# Antibody Fv substitutions against an anti-sigma factor antagonist

The target was a bacterial anti-sigma factor antagonist.

Target sequence: MTNYQSRLRIKKVDDVTRVEFIDRNILDEGNIQAIGEEITDLIDQETVPKLLISFANVDHLSSSALGTLITISRRVKNRGGELRLSDIDPQIYDVFVITRLNKIFDIHETSEDAIKSFQA

Starting Fv, numbered sequentially along each chain: VH: QVQLVESGGGVVQPGRSLRLSCAASGFTFSKYAMHWVRQAPGKGLEWVAIILHIGNDQYYADSVKGRFTISRDNSKNTLHLQMNSLRAEDTAIYYCARAGTDKEDDYSVSVLGVWGQGTTVTVSS VL: QSVLTQPPSVSEAPRQRVTISCSGSSSNIGLFDVNWYQQFPGKAPKLLIYYDDERPSGVSDRFSGSKSGTSASLAISGLQSEDEAYYYCAAADNNPFIIVFGGGTKLTVL

Computed backbone of the complex, before any changes:
Amino acid sequence: MTNYQSRLRIKKVDDVTRVEFIDRNILDEGNIQAIGEEITDLIDQETVPKLLISFANVDHLSSSALGTLITISRRVKNRGGELRLSDIDPQIYDVFVITRLNKIFDIHETSEDAIKSFQA
Amino acid sequence: QVQLVESGGGVVQPGRSLRLSCAASGFTFSKYAMHWVRQAPGKGLEWVAIILHIGNDQYYADSVKGRFTISRDNSKNTLHLQMNSLRAEDTAIYYCARAGTDKEDDYSVSVLGVWGQGTTVTVSS
Amino acid sequence: QSVLTQPPSVSEAPRQRVTISCSGSSSNIGLFDVNWYQQFPGKAPKLLIYYDDERPSGVSDRFSGSKSGTSASLAISGLQSEDEAYYYCAAADNNPFIIVFGGGTKLTVL
């Protein structure tokens, strides 16, 4: 058996699956497919997924990562679930604004605010 | 007055190169992503390339990838398109376009708010 | 052909209303804003509608845009001869930094 190490930190908070990234460069081109597959597996484990992705440890975001986030959002929505993003650095948030992805994703400043938003 | 003026078009043989330029004025050039869009004779619009505002990210249509290079010089307010290995199907009017809307501080990359008059490229023997 | 599908031409009498359809998919119109461009013969395109239904300054309120699902529509009311032009829809397609266009629709005012 190989020494497999997930690149994600995953916590359940009530019925919300909270995903955090271990490395700040984890959403670079070389990693994005593996990250997308891990998150897809989490989505597929739930009938109606409630997913929070925190960007607290992310300071770079590739165009491939944006495409992967779009795919994740569609998959959660197709299962009747909800997706939240949080803790996005201001410089990274500007990419969401100029692409108008800030109109597509439900973005919160903190993970705490995002978790509360599932209960409204 | 916001203005974009293309230049550098001409008639060239297949396999040759051509460099287009776009001079920008009347706005803060370094804040806006810039595009090239082309239109073959009697045909519709075809998106060619984008360069983001600081010039470190570029994207190309599959039809030109590997042959064309978009670049910008923010100190001179100019956008460029280097076109190598030209083909007959590259024959078109090439338009320079600025991203964003007519609203101040709206920099959306997918809205082509300002257009130049175009410059014509003909690739023919 | 073009990623977004538009009718090649539409026509209608003066003072009437016409709609121009734009059909896409879940990767473009179903996800991203639709923008519309007007192009007169021999001229550069100009922005007509952005963010599905917003008008730039100087564009008449006779022009309106709408979107439902993976389709968008440009409506022109009170048709005038000066509305004769080509009309193009556009959107991002999966990659938010790229643009795909419809094939264009020639409007004729009878």

All structures and binding outcomes here were predicted by computation, and none came from an experiment.

## CDR-H3 and CDR-L1 at the edges of the site

In round 1, the heavy Ser108Asn variant was predicted to be less able to bind the target. The serine, in CDR-H3, had only grazed target Ile98 and Arg100. Asparagine hydrogen-bonded to the Ile98 backbone and rested against Arg100, but the Fv also shifted on the target, so making room for the amide may have cost more than the bond returned. The starting Fv remained the working design.

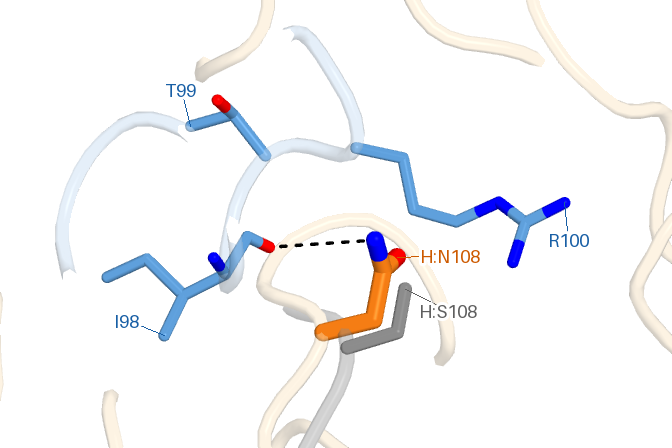
Heavy Ser108Asn beside target Ile98, Thr99 and Arg100, with the old side chain in gray, the new one in orange and target residues in blue. These views use one predicted model apiece and draw its polar contacts as dashes; a bond that most other predictions lack is treated as absent in the text.

Round 2 tried light Ser27Tyr in CDR-L1, which improved predicted binding. Both side chains made only marginal contact with target Arg74, so the contacts did not explain the gain. Light Tyr27 became part of the working design.

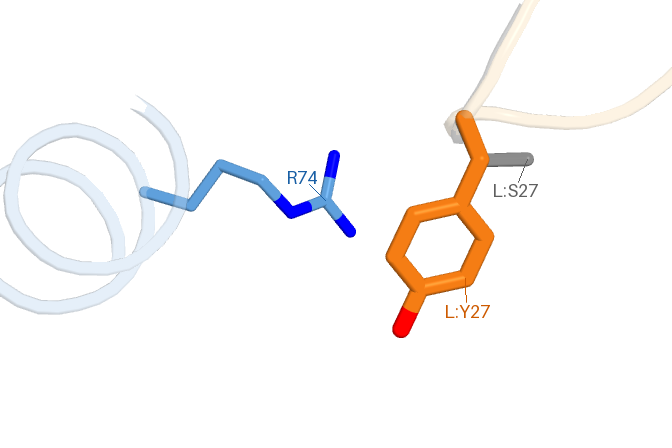
Light Ser27Tyr beside target Arg74.

For heavy Tyr107Lys, in round 3, the computed effect on complex formation was about nil. Tyrosine and lysine each just brushed target Ile98, which probably left this CDR-H3 position indifferent to exchanging a ring for a charge. The tyrosine stayed.

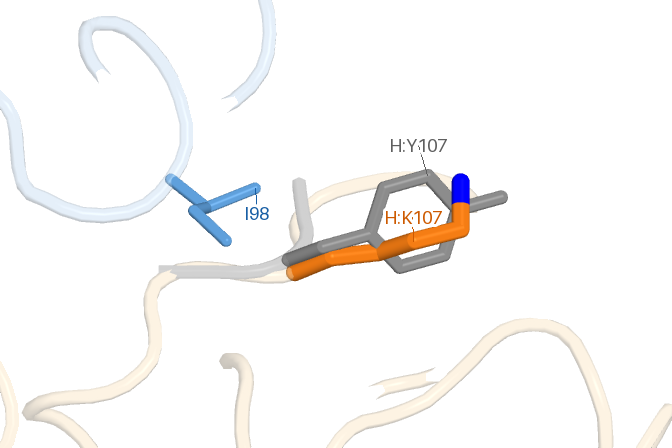
Heavy Tyr107Lys beside target Ile98.

## The loops around target Leu66, Ile70 and Arg100

Introduced in round 4, light Phe97Leu left the predicted affinity roughly unchanged. In CDR-L3, phenylalanine had lain against target Ser63, Leu66 and Thr99, and leucine reached only the first two. Nearby, light Asn95 gained a hydrogen bond to the target Ser63 backbone and contact with Gly67, and light Pro96 reached target Leu101, while light Asp33 lost its packing against target Arg100. These changes may have cancelled out, and light Phe97 was retained.

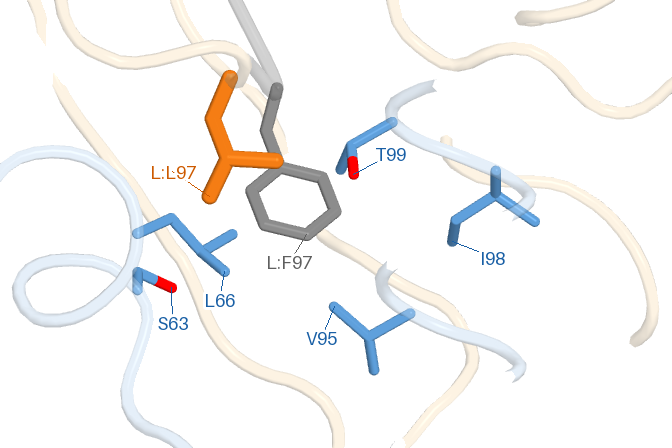
Light Phe97Leu with target Ser63, Leu66, Val95, Ile98 and Thr99.

The round 5 variant, combining light Leu31Phe, Asp33Glu and Tyr51Glu, was expected to bind less well than the working design. Light Phe31 kept the leucine's contacts with target Ile70 and Ile104, and light Glu33 kept the aspartate's packing and salt bridge with target Arg100. In CDR-L2, light Glu51 still lay against Arg100 and added salt bridges to it and to target Lys103. Heavy Asp106 also paired with Arg100, and light Phe32 gained contact with target Ile70. Crowding acids together may have offset the new ion pairs, but this round could not assign blame. None of the three was kept.

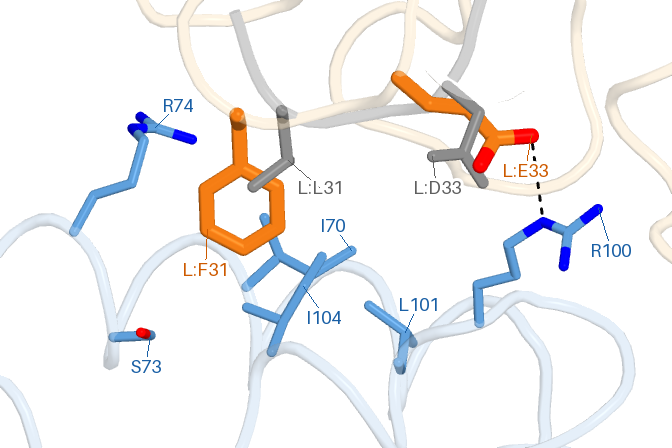
Light Leu31Phe and Asp33Glu with target Ile70, Arg74, Arg100 and Ile104.

Round 6 combined heavy Tyr107Thr with light Tyr27Phe and Leu31Ile, which hardly moved predicted binding. Heavy position 107 stayed at the fringe of target Ile98, and light Phe27 lost the tyrosine's faint contact with target Arg74. Light Ile31 held on to target Ile70 but exchanged Ile104 for Arg74, while light Phe32 picked up Ile70. The packing seemed merely redistributed, and the working design was unchanged.

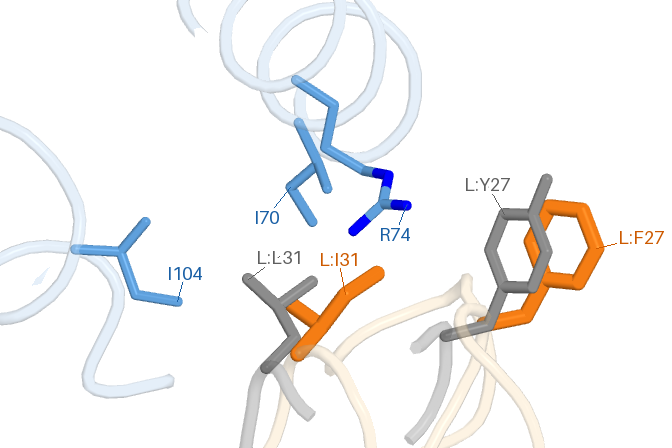
Light Leu31Ile and Tyr27Phe with target Ile70, Arg74 and Ile104.

For heavy Ser108Met, in round 7, the modelled consequence was a loss of binding. Methionine pressed against target Thr99 and Arg100, where serine had skimmed Ile98 and Arg100, and light Leu31 gained contact with target Arg74. Both a polar and a nonpolar replacement had now added contacts and done worse, suggesting that this position suited a small residue. Serine stayed.

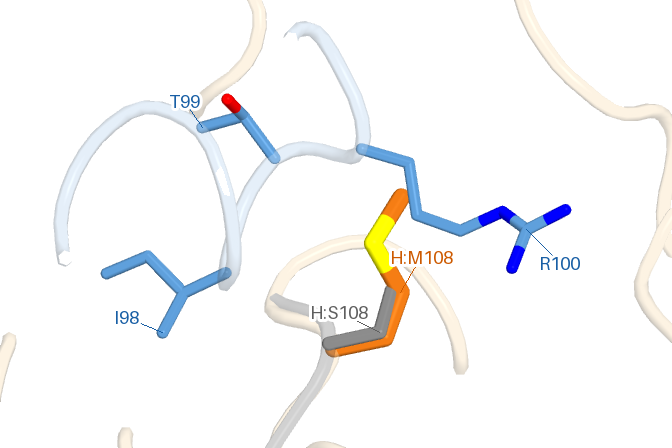
Heavy Ser108Met beside target Ile98, Thr99 and Arg100.

Placed in the working design in round 8, light Tyr27Asn lowered the predicted affinity. Asparagine hydrogen-bonded to target Arg74, which tyrosine had scarcely reached. Light Leu31 and Phe32 gained contacts with target Arg74 and Ile70 respectively, while light Asp33 stopped packing against target Arg100. A hydrogen bond at the rim competes with water and may have been worth less than a broad ring, though the contacts did not settle this. Tyrosine was retained.

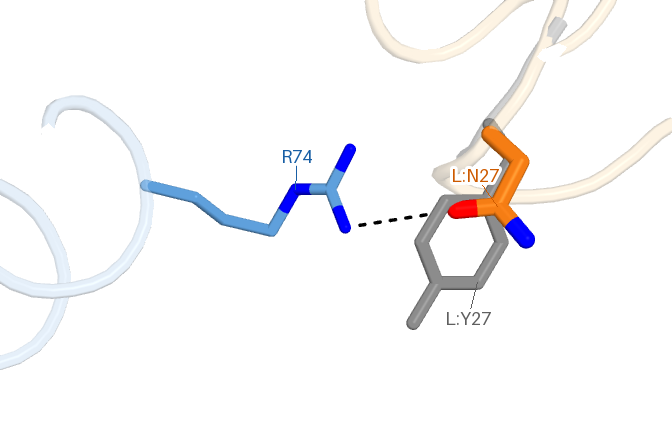
Light Tyr27Asn beside target Arg74.

In round 9, the light Tyr51Trp variant was predicted to bind about as well as the working design. Either ring lay against target Arg100, consistent with the general liking of aromatic faces for arginine. The larger ring found no additional partner, and light Pro96 lost contact with target Leu66. The substitution was not carried forward.

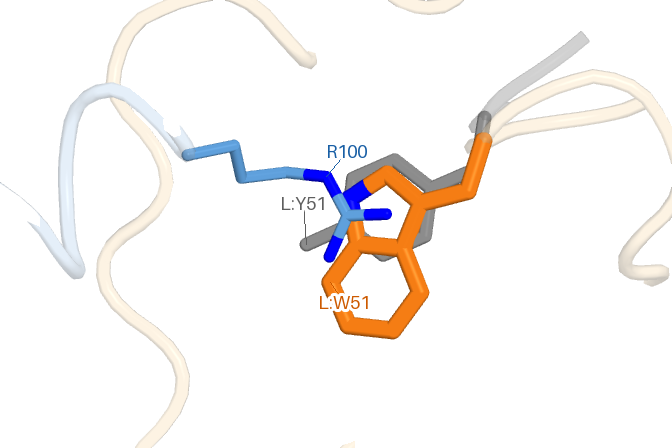
Light Tyr51Trp beside target Arg100.

Round 10 tried light Pro96Leu, which severely impaired predicted binding. Proline had sat against target Leu66 and Thr99, but the leucine variant could not be placed reliably on the target, leaving no new contacts to interpret. Because proline restricts the backbone, it may have been holding CDR-L3 in a shape that fitted this surface. It stayed in the working design.

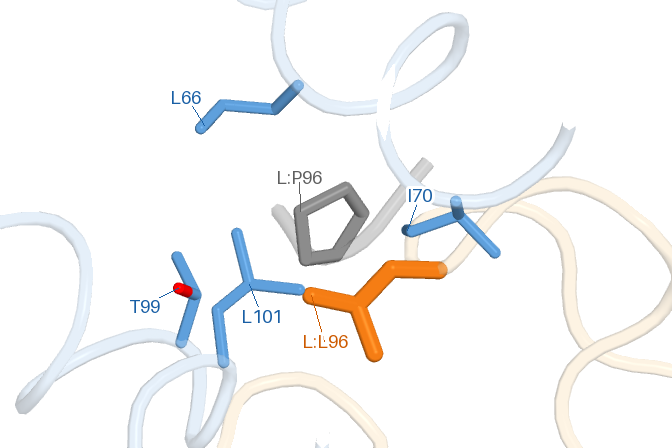
Light Pro96Leu with target Leu66, Ile70, Thr99 and Leu101.

For light Tyr51Glu alone, in round 11, the computed result was a large loss of binding. Glutamate remained against target Arg100 and formed a salt bridge with it. That arginine also gained a salt bridge from heavy Asp106 and a hydrogen bond from heavy Ser108, while light Asp33 lost its packing there and paired with target Lys103. Charged groups pay to shed water, and neighbouring acids repel one another. Given that tryptophan had been tolerated, an aromatic face probably served this arginine better than another carboxylate. Tyrosine was kept.

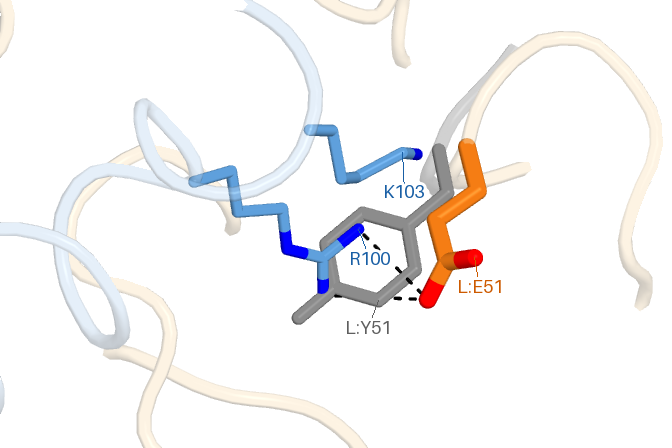
Light Tyr51Glu beside target Arg100 and Lys103.

## The light chain along the target helix from Ser63 to Arg74

Introduced together in round 12, light Ser26Tyr, Asn95Ser and Phe97Met gave a much weaker predicted affinity. Light Tyr26 replaced a hydrogen bond to target Arg74 with packing, and light Ser95 turned a glancing contact with target Ser63 into a hydrogen bond. Light Met97 kept target Thr99 but lost Ser63 and Leu66, and the Fv changed position. Poorer coverage of this end of the helix was a plausible cause, although no substitution was isolated. All three were dropped.

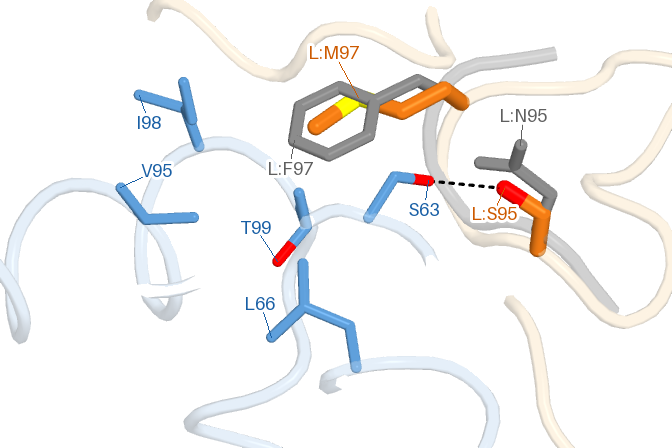
Light Phe97Met and Asn95Ser with target Ser63, Leu66, Val95, Ile98 and Thr99.

The round 13 variant, with light Tyr27Phe, Phe32Gly and Asn94Ser, was expected to be less able to bind. Light position 27 remained marginal at target Arg74, and light Ser94 grazed target Gly67 and Ile70 where asparagine had grazed Ile70. The clearest change was at light position 32, where glycine lost the ring's contact with target Ile104 and made no lasting replacement. That was the likeliest cause, but it was not tested alone. The set was discarded.

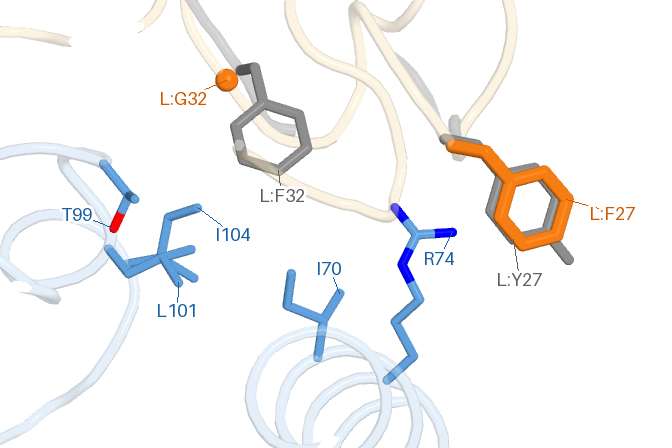
Light Phe32Gly and Tyr27Phe with target Ile70, Arg74, Leu101 and Ile104.

Round 14 combined light Ser26Phe, Leu31Phe and Asp93Gly, which improved predicted binding. Light Phe26 lay against target Arg74 in place of the serine's hydrogen bond. Light Phe31 kept target Ile70 and Ile104 and extended to Leu101 and Phe105, while light position 93 had no consistent target contact before or after. Light Tyr27 now reached target Ile70, and light Phe32 gained Ile70 and Leu101, although light Asp33 lost its packing against target Arg100.

CDR-L1 thus presented a cluster of rings to a largely hydrophobic patch, a plausible source of the gain. The credit belonged to the set, since the glycine could have acted indirectly and light Leu31Phe had also appeared in the unfavorable round 5 combination. All three entered the working design.

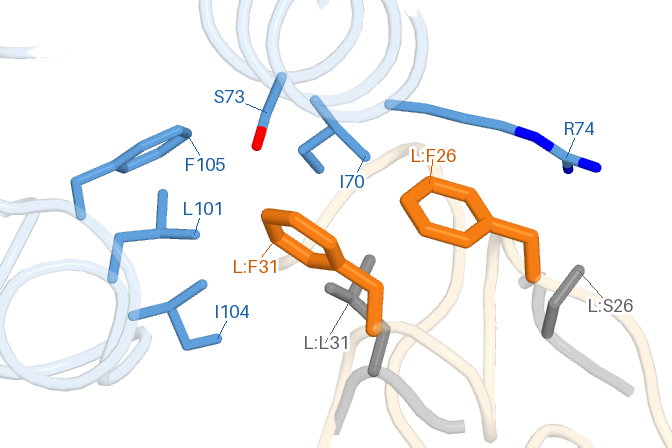
Light Leu31Phe and Ser26Phe with target Ile70, Arg74, Leu101, Ile104 and Phe105.

For light Asn94Gln, in round 15, the modelled consequence was a gain in binding. Asparagine had only skirted target Gly67, Ile70 and Thr71. Glutamine settled against Gly67 and hydrogen-bonded to both its backbone and Thr71. A glycine leaves the helix backbone accessible, and one extra methylene apparently let the amide reach it. Light Gln94 was carried forward.

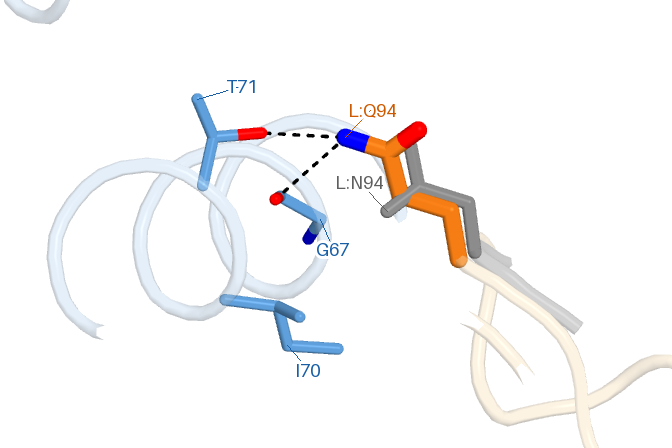
Light Asn94Gln beside target Gly67, Ile70 and Thr71.

Introduced in round 16, heavy Tyr107Leu with light Tyr27Ile and Tyr51Leu reduced the predicted affinity. Heavy Leu107 remained peripheral at target Ile98, light Leu51 still touched target Arg100, and heavy Asp106 gained a salt bridge to that arginine. By now light Tyr27 had been resting on target Ile70, Thr71 and Arg74, and isoleucine kept none of those contacts. That loss probably mattered, though removing the ring at light position 51 could also have contributed. The tyrosines all stayed.

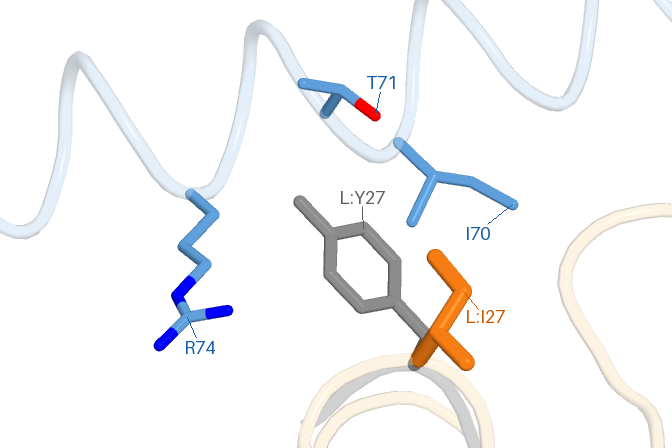
Light Tyr27Ile beside target Ile70, Thr71 and Arg74.

In round 17, the light Gln94Thr variant was predicted to bind less well. Threonine lost the hydrogen bonds to target Gly67 and Thr71 and only brushed Ser63, Gly67 and Ile70. Light Tyr27 also lost contact with target Thr71. Like asparagine, threonine seemed too short to span the gap, and glutamine was retained.

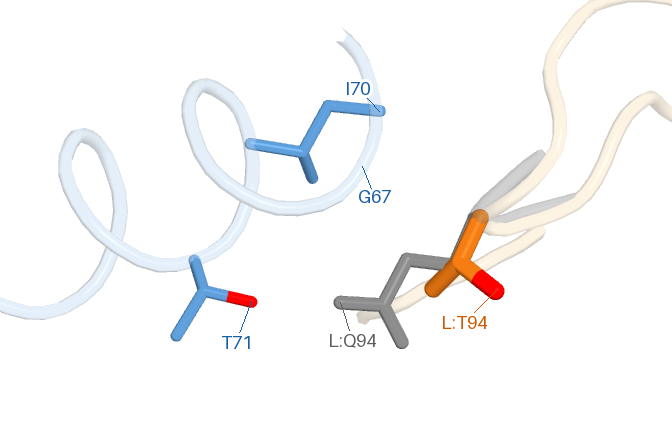
Light Gln94Thr beside target Gly67, Ile70 and Thr71.

## The interface as a whole

The best design was the one from round 15, predicted to bind far better than the starting Fv and with a confidently modelled interface. It carried light Ser26Phe, Ser27Tyr, Leu31Phe, Asp93Gly and Asn94Gln, with the heavy chain unchanged.

Final sequence: VH: QVQLVESGGGVVQPGRSLRLSCAASGFTFSKYAMHWVRQAPGKGLEWVAIILHIGNDQYYADSVKGRFTISRDNSKNTLHLQMNSLRAEDTAIYYCARAGTDKEDDYSVSVLGVWGQGTTVTVSS VL: QSVLTQPPSVSEAPRQRVTISCSGSFYNIGFFDVNWYQQFPGKAPKLLIYYDDERPSGVSDRFSGSKSGTSASLAISGLQSEDEAYYYCAAAGQNPFIIVFGGGTKLTVL

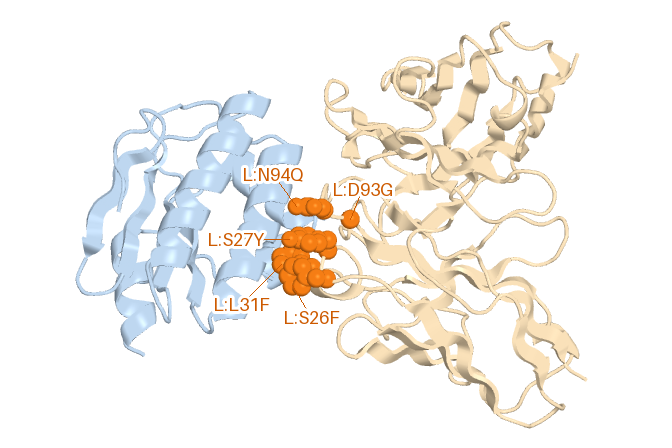
The final complex, with the target in pale blue, the binder in pale orange and side chains that differ from the start as orange spheres.

The predictions favored an aromatic CDR-L1, with light Phe31 and Phe32 over target Ile70, Leu101 and Ile104, and light Phe26 and Tyr27 around target Arg74. In CDR-L3 they favored a long amide at light position 94 to reach target Gly67 and Thr71, proline at light 96 against target Leu66 and Thr99, and phenylalanine or leucine at light 97. Target Arg100 was best served by an aromatic residue at light 51, alongside the salt bridge from light Asp33. Heavy Val109 made a backbone hydrogen bond to target Ile98 and heavy Tyr59 touched target Ser63 in both the starting and final models, though neither was varied.

The predictions argued against enlarging heavy Ser108, putting an acid at light 51, shortening light Gln94, or giving up light Pro96 or the ring at light 27. Extra hydrogen bonds and salt bridges often accompanied weaker predicted binding. What the models favored was broad aromatic cover of the hydrophobic patch, together with a polar side chain long enough to meet the target helix.